User: The target is the Vps5 domain-containing protein from Toxocara canis.

Target sequence: MGDMEQMLNPLLRAVETIASYRRELSTNSRSFSKALSMLASCEENTALARALSHLTEAHENVAQQYAIQAERDTALLTELINEQLHIILTLKELFFERVKVWQNWQAAQQSLSKKKELKARYELAGRADRANQAKDEVTNVRVFASFWFYFIHL

Starting minibinder: GLSPGGLERELERARRRRKATRRYLKGYAERIKEGKALIDRAYAVYKEMNALGDSPEDRRRKARLEREFMDLLRQLPQIKEDQRRSEREYAAQ

This is the structural model for those sequences.
């Protein structure tokens, strides 16, 4: 679980780096389109000037669509990665809470075992008063152990 | 495979599934914490009852604590049923 989180953070940083490169590509594409437009305005051949103007317009449209799509894809990837990180963090919380319940159940079982041993010692010593008191304690600890057991398989 | 519209619908469906998963797991963790708190409180009530004597005032306090203890025990099955209902609702998605 921790290893997956450690891998997702570098992936998120890589996505942000790619977004930076895409913004640079868009900027360079606009510079190129500007140069094409200047060339078209300087061309005396009417057919060639018209062709260069059409190419300029097409390249600007393509550059704009690349920029829009790149931003959309980056946002979607970032959202997916962040959602996965949140699920992993929630799973870690759930695991931690289940471990706490298991630990409490183990402590209750150890307490139960100790109380049963105490009861048996009083019975062997002929201490019926203490044995009956220990019997009540065994019963009560068993009840609390059953509460924790009830939650282990929640 | 997928058209642009089909891809968009698949991405939205996956997003909804991940949100549902996160909500389910969060609720599960909260219900475990709630159950732990109930057990801890029940144990504290039990210890207080055992520390009281036999005076008339102590007997009245024991009766009140016993009612609280039984109410706490009644709440534990409700938490488990809530979790099981949440599991069924999540599995249906």
């Amino acid at each position: 679980m921790g290893d997956m989180e450690q891998m997702l953070n570098p992936l998120l940083r890589a996505v942000e780096t790619i977004a930076s490169y895409r913004r640079e590509l868009s900027t360079n594409s606009r510079s190129f389109s500007k140069a094409l437009s200047m060339l078209a305005s300087c061309e005396e051949n009417t057919a060639l000037a018209r062709a260069l103007s059409h190419l300029t317009e097409a390249h600007e449209n393509v550059a704009q669509q690349y920029a829009i799509q790149a931003e959309r894809d980056t946002a979607l990837l970032t959202e997916l990665i962040n959602e996965q990180l949140h699920i992993i963090l929630t799973l870690k919380e759930l695991f931690f809470e289940r471990v706490k319940v298991w630990q409490n159940w183990q402590a209750a079982q150890q307490s139960l075992s100790k109380k049963k041993e105490l009861k048996a010692r009083y019975e062997l010593a002929g201490r019926a008063d203490r044995a009956n008191q220990a019997k009540d304690e065994v019963t009560n600890v068993r009840v609390f152990a059953s509460f924790w057991f009830y939650f282990i398989h929640l | 495979g997928l058209s642009p519209g089909g891809l968009e619908r698949e991405l939205e469906r996956a997003r909804r599934r991940r949100k549902a998963t996160r909500r389910y797991l969060k609720g599960y963790a909260e219900r475990i914490k709630e159950g732990k708190a109930l057990i801890d409180r029940a144990y504290a009530v039990y210890k207080e009852m055992n520390a009281l004597g036999d005076s008339p005032e102590d007997r009245r306090r024991k009766a009140r604590l016993e009612r609280e203890f039984m109410d706490l025990l009644r709440q534990l099955p409700q938490i488990k049923e809530d979790q099981r209902r949440s599991e069924r609702e999540y599995a249906a998605q």

Model: All structures and binding outcomes here are computed, not measured.

User: Binder G35 grazes target F151, and binder P77 grazes target Y150. I only have budget for predicted gains. Does G35F with P77L qualify?

Model: It doesn't; predicted binding falls sharply, and no reliable pose emerges. Phenylalanine may not fit where glycine leaves room for the target, though P77L could also contribute.

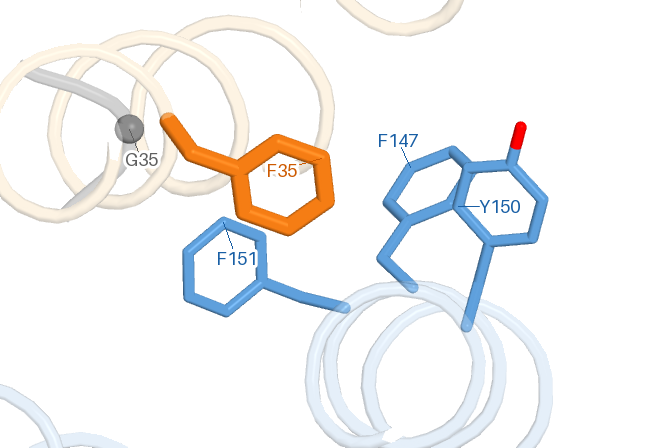
G35F near target F147, Y150 and F151, with the old side chain gray, the new orange and target residues blue. These views use one predicted model apiece and draw its polar contacts as dashes; a bond that most other predictions lack is treated as absent in the text.

User: R22 hydrogen-bonds to target H86, I32 packs against target E97, R98 and L154, and L76 against target F147 and F151. Any benefit from R22L, I32H and L76A?

Model: None. They are a large predicted liability, leaving the pose uncertain. Leucine cannot make that hydrogen bond, and the other mutations probably disturb hydrophobic packing.

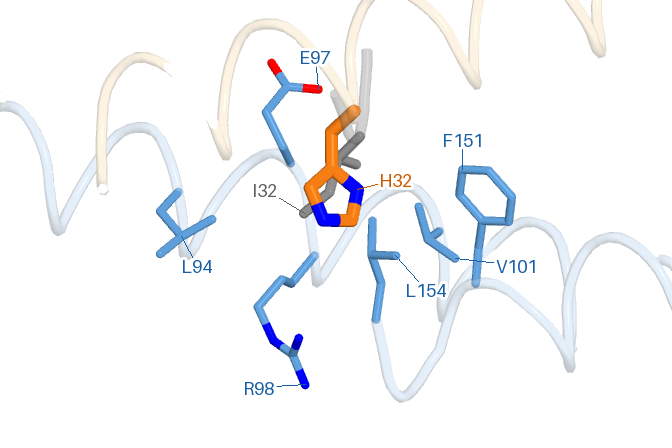
I32H near target E97, R98 and L154, with the designs superimposed.

User: I39 rests against target F147 and W148, and L73 against F147. After I39L and L73A, does binding go down?

Model: Yes, it is predicted to drop, with no dependable pose. Reshaping one side chain and shortening the other may loosen the fit around these rings.

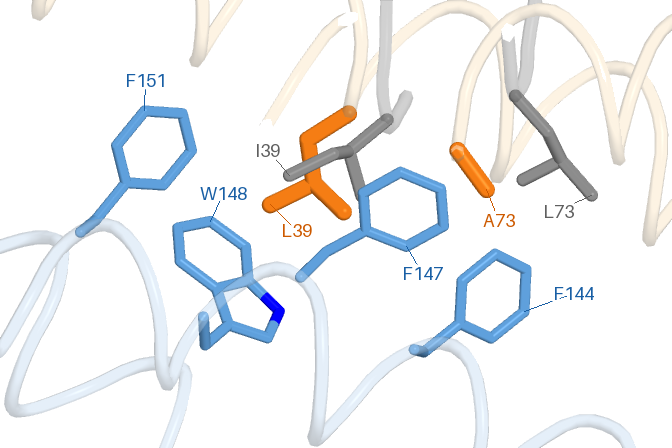
I39L and L73A near target F144, F147 and W148.

User: R22 bonds to target H86, Y28 hydrogen-bonds to target R98 and the L154 backbone, and K33 forms a salt bridge with target E93. Is binding enhanced by R22H, Y28F and K33E?

Model: No, it is greatly diminished in the prediction, and the binder has no clear placement. K33E puts negative charge beside target E93 and E97, a plausible cause, though not an isolated one.

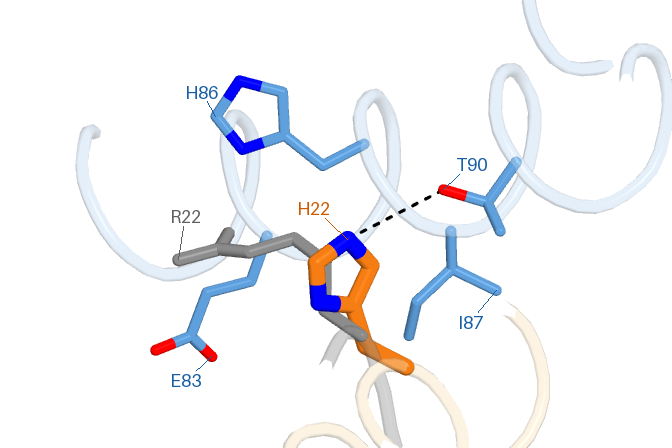
R22H near target E83, H86 and I87.

User: R15 forms a salt bridge with target E79, and L76 touches target F147 and F151. Does R15P with L76F improve on the parent sequence?

Model: No, it is a predicted step backward, without a trustworthy pose. Proline removes the charge and tends to break helices, while phenylalanine may crowd the target's rings.

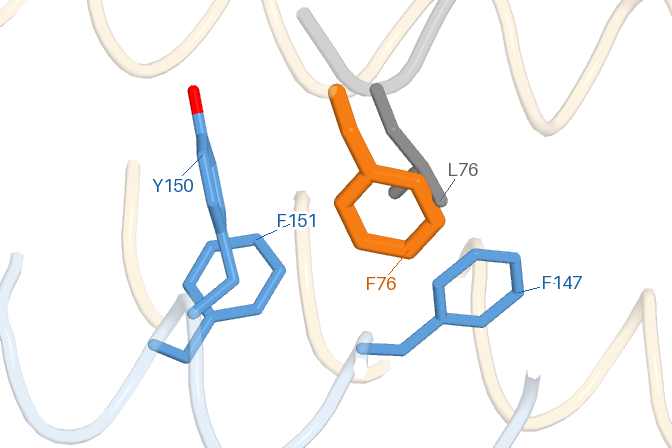
L76F near target F147, Y150 and F151.

User: K26 brushes target T90 and E93, Y46 hydrogen-bonds to target N140 and packs against F144, and P77 grazes target Y150. Do K26E, Y46F and P77A earn a place in my budget?

Model: They do; predicted binding goes up, and this becomes the parent sequence. F46 lies against target T139, N140 and V143, while E26 and A77 remain peripheral. Binder I39, A42 and Y43 gain packing, though F69 leaves target F144. Losing the hydroxyl may let the ring settle better, and alanine may steady the second helix, but the credit cannot be divided.

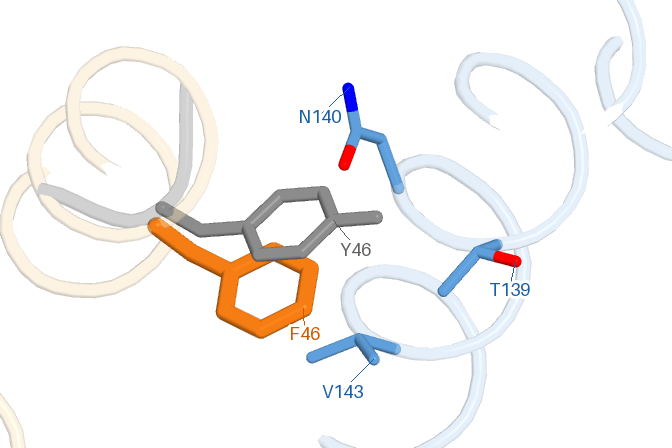
Y46F near target T139, N140 and V143, with the designs superimposed.

User: N50 hydrogen-bonds to target N140, and K80 to the backbone of target Y150. Any benefit from N50L with K80Y?

Model: None. The predicted penalty is large, and the pose is unresolved. Leucine cannot replace asparagine's bond, and a rigid tyrosine may not reach the backbone as lysine does.

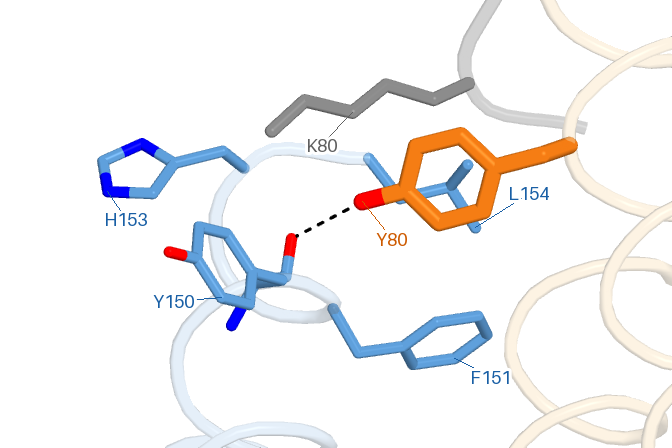
K80Y near target Y150, F151 and L154.

User: L2, in a loop, makes no lasting contact. Y28 packs against target L94 and L154 besides making its hydrogen bonds. Does binding fall after L2P and Y28V?

Model: Yes, modelled binding falls. P2 stays clear of the target, and V28 keeps the packing but loses the bonds. Contacts also shift around binder A42, Y43 and F46. Valine may be too short here, and it suits helices poorly.

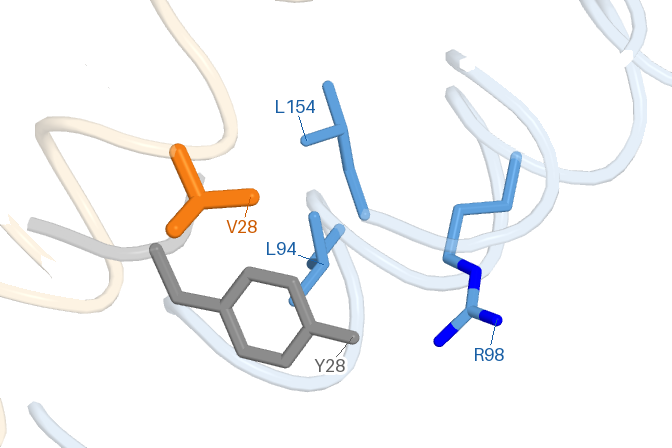
Y28V near target L94, R98 and L154.

User: Y28 has those same contacts, and A29 touches target E93 and L94. Is binding enhanced by Y28R with A29L?

Model: Yes, it is predicted to be enhanced, and both mutations join the parent sequence. L29 keeps alanine's contacts and reaches target E97. R28 still touches target L94 but loses tyrosine's bonds and sits near the like-charged R98. Leucine's fuller packing may outweigh those costs, although neither mutation appears alone.

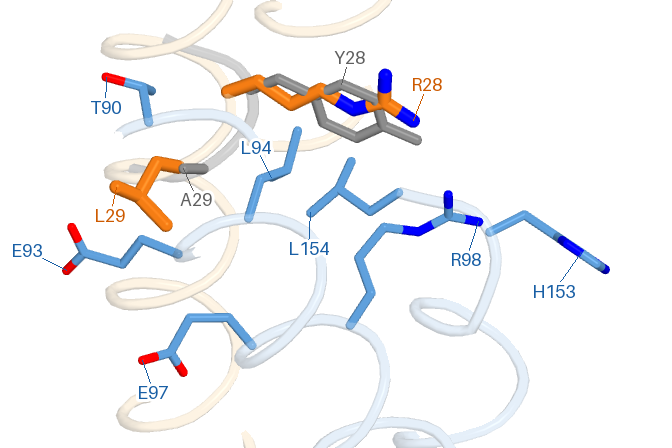
Y28R and A29L near target E93, L94, E97 and R98.

User: K19 skims target E83, and R31 skims target F151 and L154. Is K19N with R31M an improvement?

Model: No, it is a large predicted setback. N19 still skims E83, and M31 has no stable contact. Binder R18, R22 and L25 lose contacts with target L80, H86 and T90, respectively. The mutated residues' own slight contacts don't explain so large a drop.

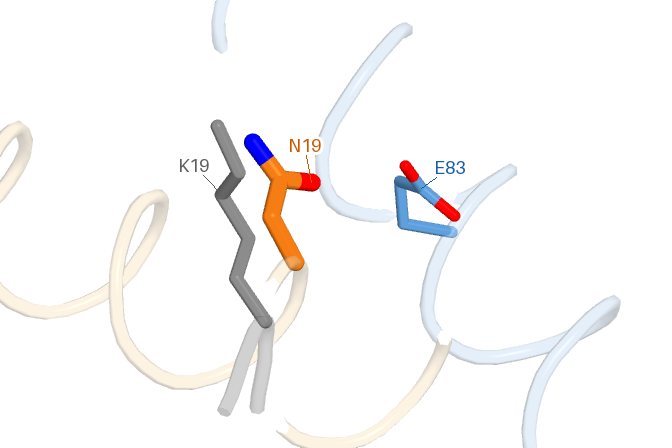
K19N near target E83.

User: R22 pairs with target E83 and H86, I32 touches target E97, R98 and L154, and K36 forms a salt bridge with E97. Do R22S, I32M and K36W qualify for my budget?

Model: They don't; computed binding drops steeply. S22 keeps a hydrogen bond to H86, M32 trades L154 for target L94 and F151, and W36 packs against target K100, V101, N104 and W148. The new packing apparently cannot compensate for losing the salt bridges at binder positions 22 and 36.

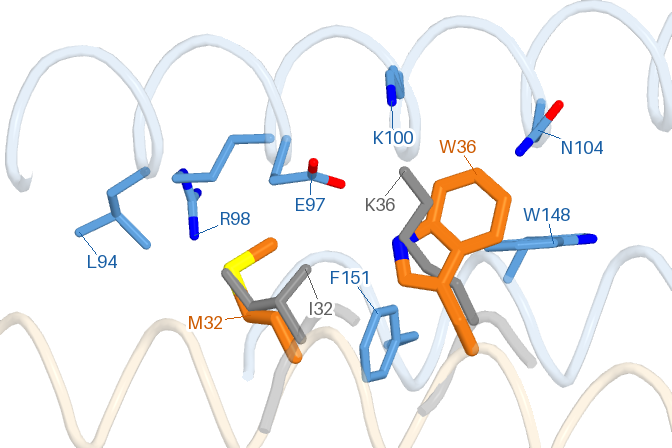
K36W and I32M near target E97, K100, W148 and F151.

User: I32 has the same neighbors, and F69 now leans on target F147. Any benefit from I32Q with F69G?

Model: None; the expected harm is large. Q32 packs only against target F151, G69 loses contact, and binder E8 and R15 lose contacts with target R72 and E79. Removing both hydrophobic side chains probably unsettles the interface, and glycine may weaken the helix.

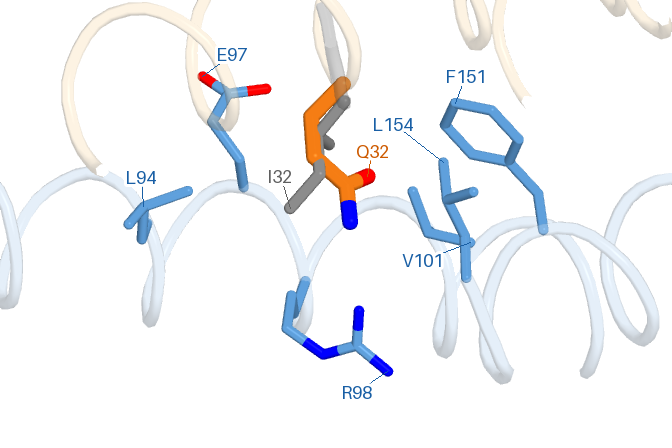
I32Q near target E97, R98, F151 and L154.

User: L25 sits against target T90 and L91, E26 brushes T90, and L29 covers target E93, L94 and E97. Does binding go down with L25K, E26S and L29Q?

Model: Yes, predicted binding goes far down, and no convincing pose remains. Polar replacements for the leucines probably suit target L91 and L94 poorly.

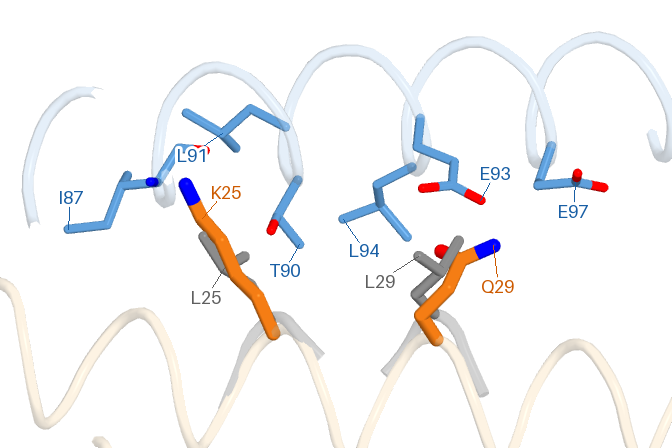
L25K and L29Q near target T90, L91 and L94, with the designs superimposed.

User: D40 only grazes target F144 and W148, and V45 has no persistent contact. Is binding enhanced by D40F with V45A?

Model: Yes, the prediction improves, making this the parent sequence. F40 packs against both rings, and binder K47 gains contact with target N140. Replacing a charge with an aromatic side chain beside this hydrophobic patch is the likely reason, though A45, still away from the target, could help indirectly.

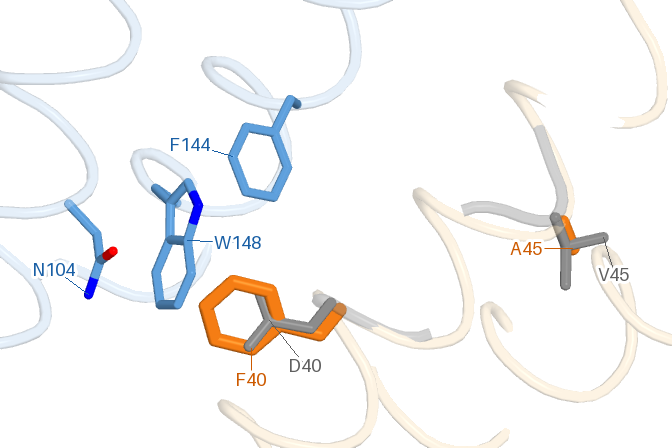
D40F near target N104, F144 and W148.

User: T21 touches target I87, I32 touches target E97, R98 and L154, and K80 bonds to the target's Y150 backbone. Do T21F, I32R and K80L improve on the parent sequence?

Model: No, they are a major step backward in the prediction. F21 still touches I87. R32 hydrogen-bonds to the backbones of target L94 and L154 but gives up packing against E97 and R98. L80 touches target Y150 and F151 without lysine's bond. Those losses may outweigh the gains.

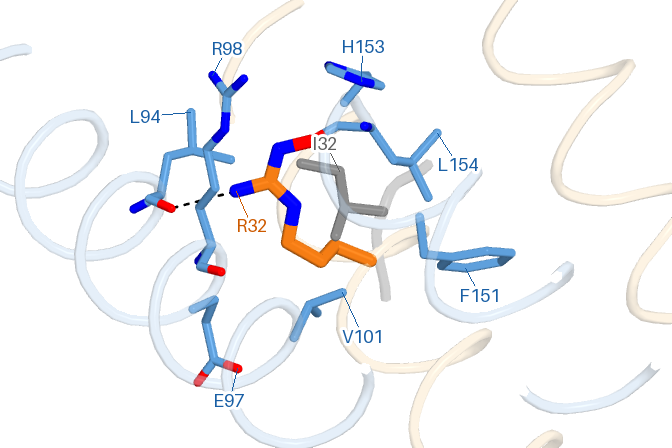
I32R near target L94, E97, R98 and L154.

User: Which design is best overall, and what does this target want?

Model: The best carries K26E, Y28R, A29L, D40F, V45A, Y46F and P77A. It has a confidently modelled interface and far better predicted binding than the start.

Final sequence: GLSPGGLERELERARRRRKATRRYLEGRLERIKEGKALIFRAYAAFKEMNALGDSPEDRRRKARLEREFMDLLRQLAQIKEDQRRSEREYAAQ

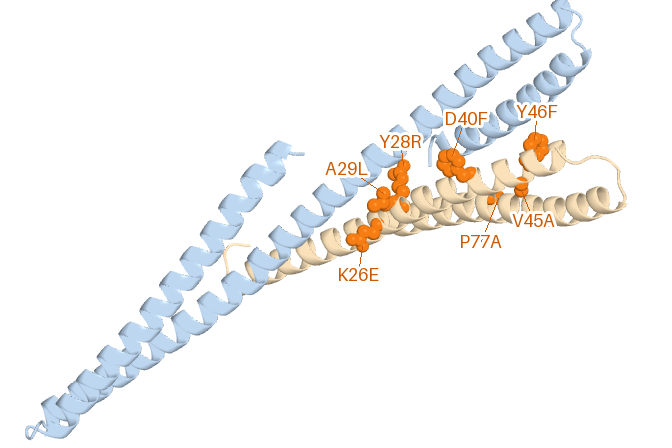
The final complex, with the target pale blue, the binder pale orange and mutated side chains as orange spheres.

The predictions favor hydrophobic binder residues in two regions. L25, L29 and I32 cover the target from T90 to R98. I39, F40, Y43, F46, F69, L73 and L76 meet the stretch from target T139 to F151, which is rich in aromatic rings.

They also favor complementary polar partners: binder E8 for target R72, R15 and K19 for E79, R22 for E83, K36 for E97, N50 for N140, and K80 for the Y150 backbone.

Predicted losses argue against bulk at binder position 35, proline at 15, negative charge at 33, polar residues at 25 and 29, and replacing R22, I32, L76 or K80. Every variant combines mutations, so these individual preferences remain inferences.